The starting design is a nanobody modelled against a largely helical face of ATP synthase subunit F from Tissierellales.

Target: MISFAISRNRDVLRGLRLSGIDGVFCKDKNDLKTNFLETKEKKNIGLIILTEPDFNEIEEEVTKVKIKNSLPLIVTIPGINGLEDKNFILKYIKDSIGLKI

Starting nanobody: EVQLLESGGGEVQPGGSLRLSCAASGFTVSNYYMSWYRQAPGKQREWVSVITKRGRTGYAESVKGRFTISRDNAKNTLYLQMSSLRAEDTAVYYCARSRMNPEGYIVLSWGQGTLVTVKP

This is the structural model for those sequences.
Amino acid sequence: MISFAISRNRDVLRGLRLSGIDGVFCKDKNDLKTNFLETKEKKNIGLIILTEPDFNEIEEEVTKVKIKNSLPLIVTIPGINGLEDKNFILKYIKDSIGLKI
Amino acid sequence: EVQLLESGGGEVQPGGSLRLSCAASGFTVSNYYMSWYRQAPGKQREWVSVITKRGRTGYAESVKGRFTISRDNAKNTLYLQMSSLRAEDTAVYYCARSRMNPEGYIVLSWGQGTLVTVKP
């Protein structure tokens, strides 16, 4: 099971990649929605990471998935300030899934 | 003290309509994800609809286009307008208060339920 980030923010994706988390850049809301809907179906992905602004943009689609309480888990991270602290990112992931660290 | 009190259930013919209400106290409905769930006899409780803090709505595929969730923030009340009712919609309907956090979607409170019966 791997973690995967989906974002319109290149700096967020770069920061996550430095922490060993792969992702995909989305250029707009439609791209964000499309990538989310495709990624949620991939069986090797156990955790999807979204920023709060990206979550808010596709809230309807994300909420429908999270209500099912099934994999993948979806974690919403705070904005850029949260990503500047690598310990914060690791703590967030550890607290969210408990088993992967 | 948090309370959720459902009302508006009853008997209806196929194709009919009902409006369910959930009066909330002890919290402000617009600060939470508010949902309707239902449980048919012998089946697991299933999600029906949600309205998010921002007012976005979502529906289970089986009810999409027939049910409408809404809230009245002044009355602190959640609604479910049901139309084109079918026999398979027969269930006890529950109001739920929920939070979205990093661990997942967590139901914090349930109402007592209101019975909807769709008779042939």

Every structure and binding verdict here is computed, not measured. Numbering is sequential along each chain, and residues belong to the nanobody unless marked as the target's.

Tyr33 in CDR1 and Thr52, Arg54 and Arg56 in CDR2 meet an acidic patch formed by target Glu59 and Glu60. Framework Trp47, CDR2's Val50 and CDR3's Tyr105 gather around target Ile67. Each variant is made from, and compared with, the incumbent, the best design so far.

Problem: Gly104 in CDR3 grazes target Lys66. Is Gly104→Glu harmful or helpful to the modelled complex?

Solution: Helpful, and the variant becomes the incumbent. Glu104 also only grazes the lysine, but Pro102 gains a backbone-to-backbone hydrogen bond with target Thr76, suggesting a better-seated loop.

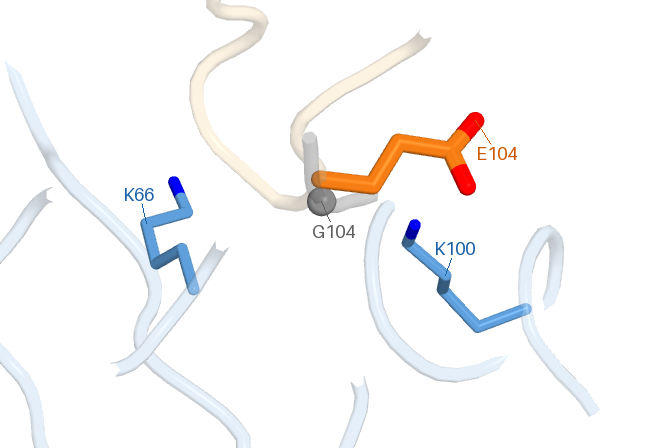
Gly104→Glu near target Lys66 and Lys100, with the old side chain gray, the new orange and target residues blue. Throughout, dashed lines are the polar contacts of just the one model drawn; the text counts only contacts that most of the models share.

Problem: Val50 rests against target Thr63 and Ile67. Can the Val50→Ile variant out-bind the incumbent?

Solution: No, it is predicted to fall far short, with no reliable placement on the target. This spot may lack room for an extra carbon.

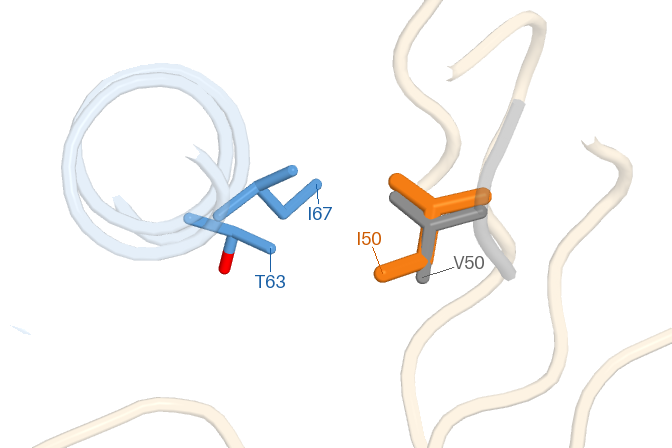
Val50→Ile with target Thr63 and Ile67.

Problem: Tyr33 hydrogen-bonds to target Glu59 and lies against target Thr63. Briefly: Tyr33→Leu and predicted binding?

Solution: Greatly impairs it, leaving the docking uncertain. Leucine probably cannot substitute for the ring and its hydrogen-bonding hydroxyl.

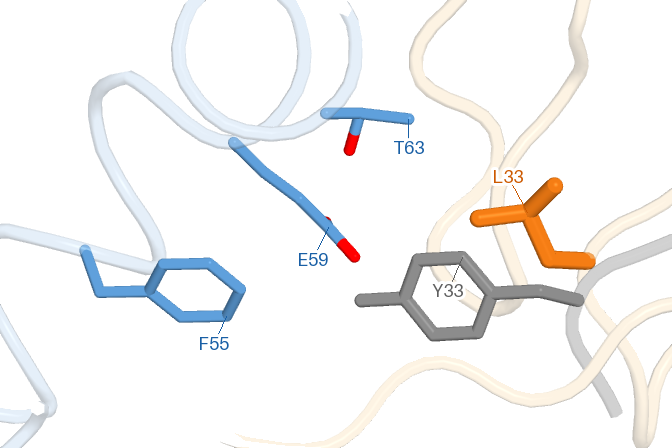
Tyr33→Leu with target Phe55, Glu59 and Thr63.

Problem: Glu104 just brushes target Lys66. Is Glu104→Tyr harmful or helpful to the modelled complex?

Solution: Harmful, and no dependable arrangement emerges. So faint a contact explains little, though a bulky neutral ring may suit the nearby target lysines less than an acid does.

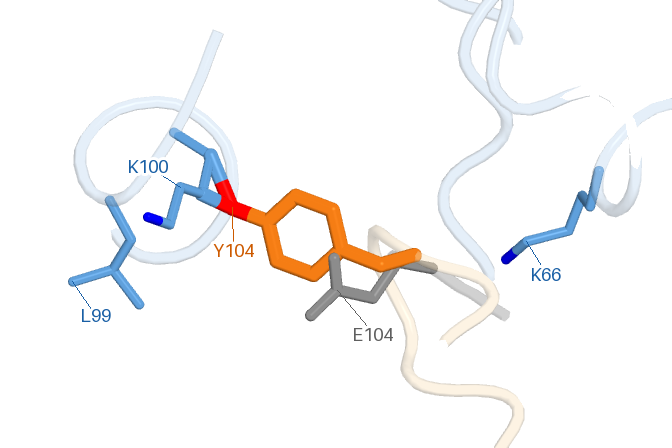
Glu104→Tyr with target Lys66, Leu99 and Lys100.

Problem: Glu103 in CDR3 skims target Lys66, Ile74, Val75 and Ser96. Can the Glu103→Arg variant out-bind the incumbent?

Solution: Yes, by prediction it can, and it takes over. Arg103 settles against target Ser96. Closer packing or removal of the negative charge may be responsible.

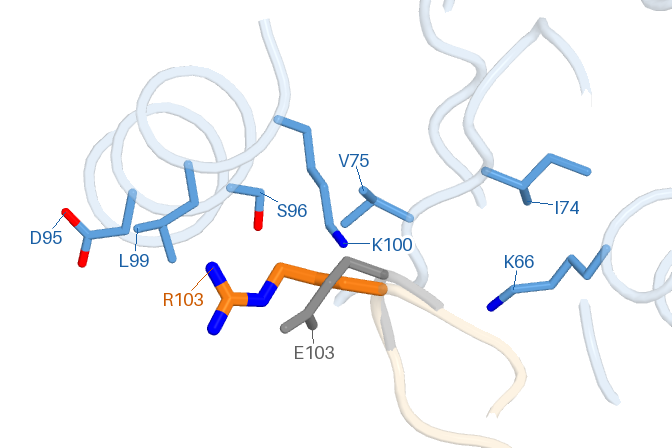
Glu103→Arg with target Lys66, Ile74, Val75, Asp95 and Ser96.

Problem: Thr52 sits against target Glu59. Briefly: Thr52→Ile and predicted binding?

Solution: Impairs it severely, with no trustworthy fit. A larger, wholly nonpolar side chain is probably a poor neighbour for the target's carboxylate.

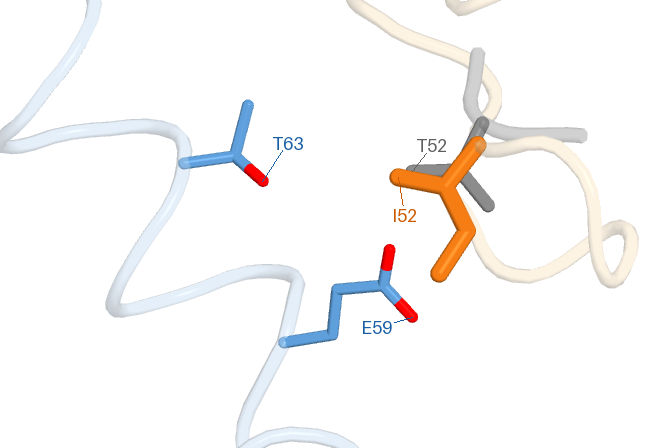
Thr52→Ile with target Glu59 and Thr63.

Problem: Arg54 hydrogen-bonds to the backbone of target Asn56, while Tyr105 covers target Lys66 and Ile67. Are Arg54→Ser and Tyr105→Gln together harmful or helpful to the modelled complex?

Solution: Very harmful, and the nanobody's position becomes uncertain. Both replacements shrink a contacting side chain, but this variant cannot apportion the blame.

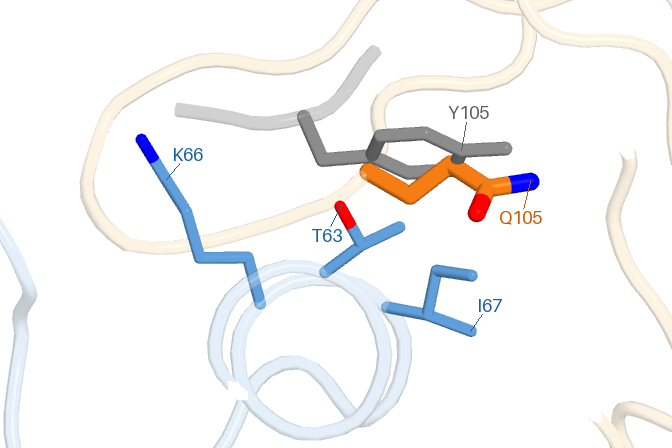
Tyr105→Gln, laid onto the earlier design's pose, with target Thr63, Lys66 and Ile67.

Problem: Asn101 in CDR3 hydrogen-bonds through its backbone to target Lys66. Can the Asn101→Thr variant out-bind the incumbent?

Solution: Yes, it is expected to, and Thr101 is carried forward. The same backbone bond persists, so the contacts do not explain the gain. Branched threonine might steady the loop.

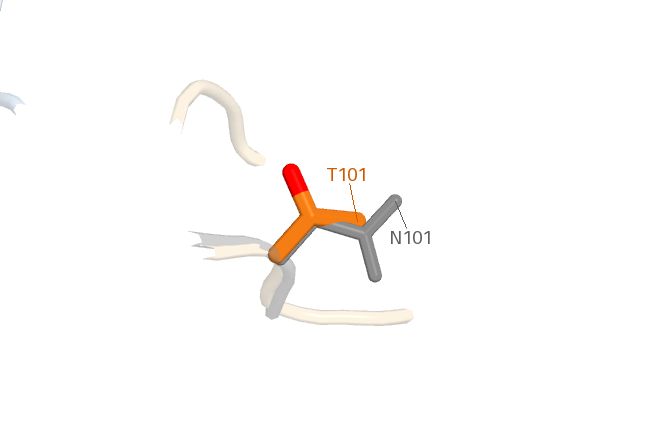
Asn101→Thr, with no target residue close enough to draw.

Problem: Met100 in CDR3 nestles among target Phe55, Thr63 and Lys66. Briefly: Met100→Glu and predicted binding?

Solution: Sharply impairs it, and no convincing complex results. Burying a charge in this partly nonpolar niche is probably costly, even beside a lysine.

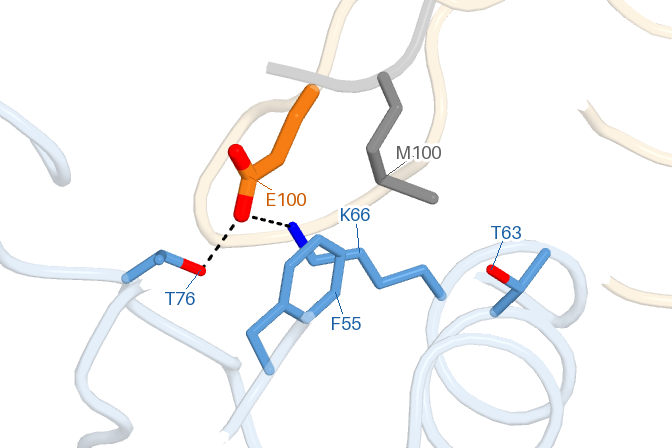
Met100→Glu with target Phe55, Thr63, Lys66 and Thr76.

Problem: Arg103 now hydrogen-bonds to target Ser96. Is Arg103→Leu harmful or helpful to the modelled complex?

Solution: Neither; it is roughly neutral, so Arg103 stays. Leucine leans on target Ser96 and Ile97, perhaps offsetting the lost bond. A positive charge seems dispensable here.

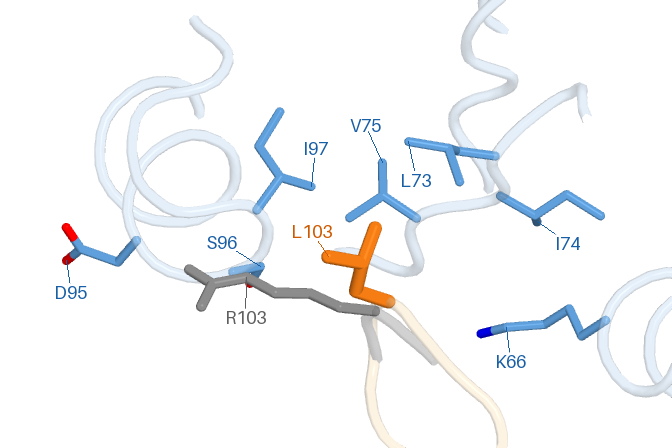
Arg103→Leu with target Val75, Asp95, Ser96 and Ile97.

Problem: Arg56 forms salt bridges with target Glu59 and Glu60, lies along the latter, and hydrogen-bonds to the backbone of target Asn56. Can the Arg56→Lys variant out-bind the incumbent?

Solution: No, the prediction is a tie, and Arg56 remains. Lysine scarcely reaches the two glutamates, so direct contacts do not explain the result. Positive charge near the acidic patch may suffice.

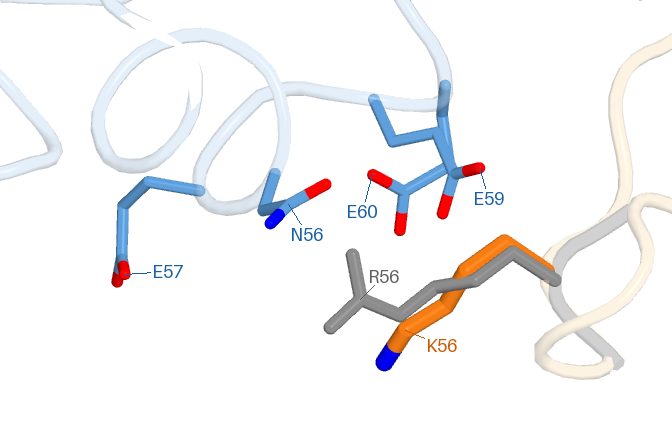
Arg56→Lys with target Asn56, Glu57, Glu59 and Glu60.

Problem: Tyr105 lies across target Lys66 and Ile67. Briefly: Tyr105→Gln alone and predicted binding?

Solution: Impairs it heavily, leaving no credible docking. Glutamine probably lacks the broad nonpolar face needed here. This replacement could account for the earlier paired loss, so the effect of Arg54→Ser remains unknown.

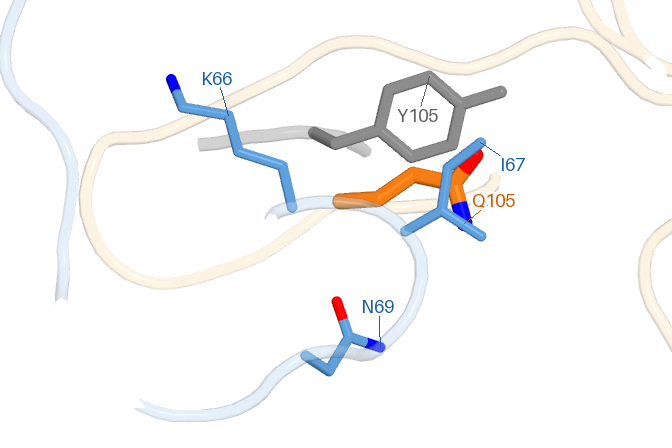
Tyr105→Gln with target Lys66, Ile67 and Asn69.

Problem: With Tyr105 still against target Lys66 and Ile67, is Tyr105→Trp harmful or helpful to the modelled complex?

Solution: Harmful. Tryptophan keeps both contacts, reaches target Thr63 and hydrogen-bonds through its backbone to target Asn69, while Arg103 bonds to the backbone of target Ile97. However, Pro102 trades its bond with target Thr76 and its contact with target Tyr92 for packing against target Val75 and Ser96. The larger ring may displace the loop at a net cost.

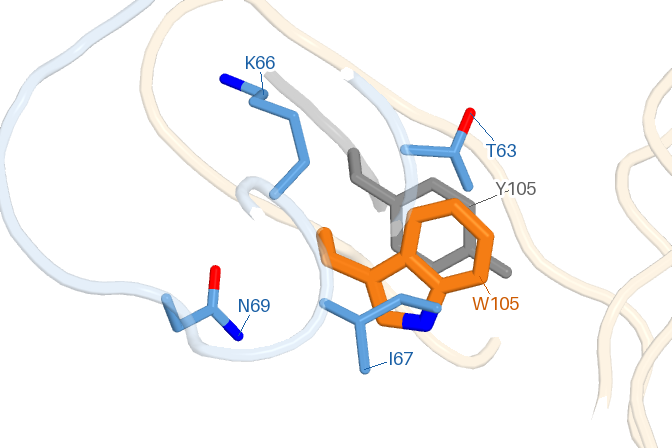
Tyr105→Trp with target Thr63, Lys66, Ile67 and Asn69.

Problem: Tyr33 engages target Glu59 and Thr63, and Glu104 grazes target Lys66. Can the variant combining Tyr33→Asp and Glu104→Gln out-bind the incumbent?

Solution: No, its computed binding falls far short. Asp33 makes no lasting contact, and Gln104 merely brushes target Asn69. CDR2 gains some packing, but Arg56 loses its bond to target Asn56, and Pro102 loses its hold on target Thr76 and Tyr92. Repulsion between Asp33 and target Glu59 is plausible, though neither replacement is isolated.

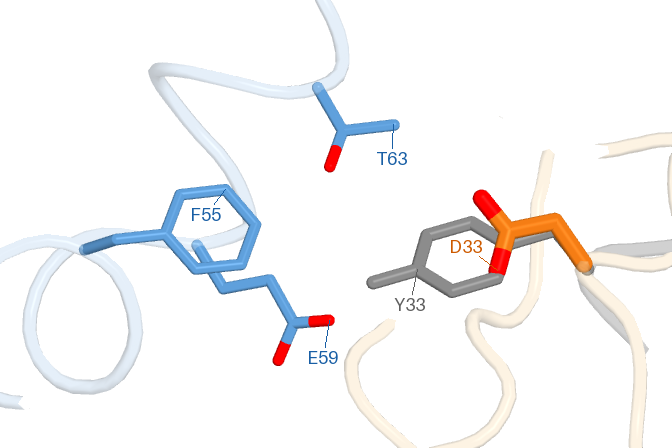
Tyr33→Asp with target Phe55, Glu59 and Thr63.

Problem: Glu104 skims target Lys66, while Tyr105 presses on target Lys66 and Ile67. Briefly: Glu104→Asp plus Tyr105→Pro, and predicted binding?

Solution: The pair greatly impairs it, and the complex cannot be placed reliably. Proline removes the aromatic ring and restricts the backbone, but the shorter acid may also contribute.

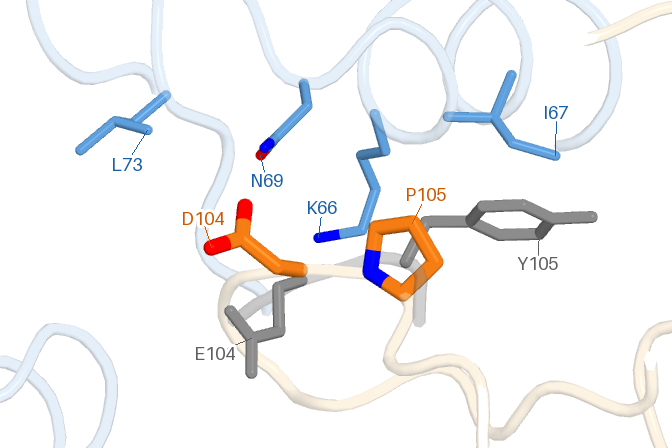
Glu104→Asp and Tyr105→Pro with target Lys66, Ile67, Asn69 and Leu73.

Problem: Gly58 in CDR2 has no consistent target contact, and Arg103 hydrogen-bonds to target Ser96. Are Gly58→Ala and Arg103→Lys together harmful or helpful to the modelled complex?

Solution: Helpful, and both are kept. Ala58 meets target Lys64, while Lys103 rests on target Ser96 and Ile97 and hydrogen-bonds to that serine's backbone. Added packing at either site, or both, could explain the gain.

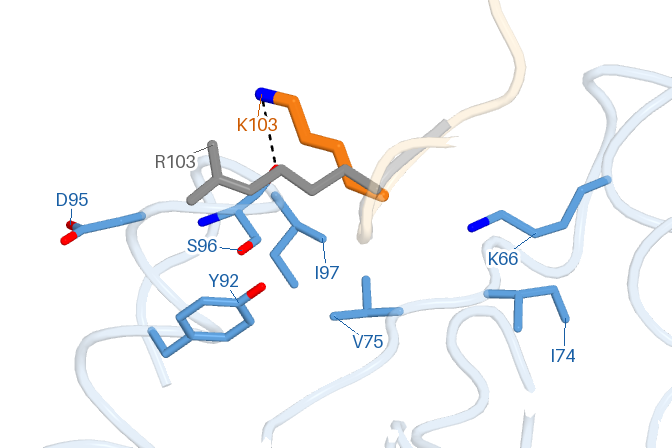
Arg103→Lys with target Tyr92, Asp95, Ser96 and Ile97.

The best design overall carries Gly58→Ala, Asn101→Thr, Glu103→Lys and Gly104→Glu. Its interface is confidently modelled, and its predicted binding is far better than the starting design's.

Final nanobody: EVQLLESGGGEVQPGGSLRLSCAASGFTVSNYYMSWYRQAPGKQREWVSVITKRGRTAYAESVKGRFTISRDNAKNTLYLQMSSLRAEDTAVYYCARSRMTPKEYIVLSWGQGTLVTVKP

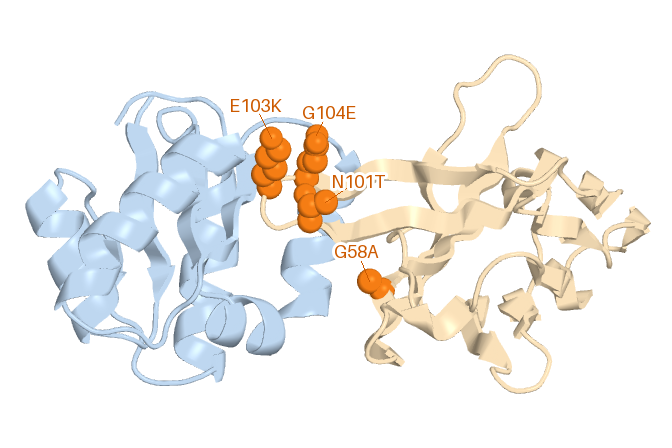
The final complex, target pale blue and nanobody pale orange, with side chains that differ from the start as orange spheres.

Around target Glu59 and Glu60, the predictions favor hydrogen-bond donors and positive charge: Tyr33, small polar Thr52, and arginine or lysine at 56, with Arg54 also making a salt bridge. Along target Thr63, Lys66 and Ile67, they favor closely sized nonpolar surfaces from Val50, Met100 and Tyr105, beside the unvaried Trp47.

In CDR3 they favor Thr101, Glu104 and a loop that keeps Pro102 bonded to target Thr76. Position 103 accepts basic or nonpolar side chains that reach target Ser96, and fares best as lysine paired with Ala58. The predictions argue against extra bulk at 50, a nonpolar replacement at 52, an acid at 100 or 103, tyrosine at 104, and giving up the tyrosine at either 33 or 105.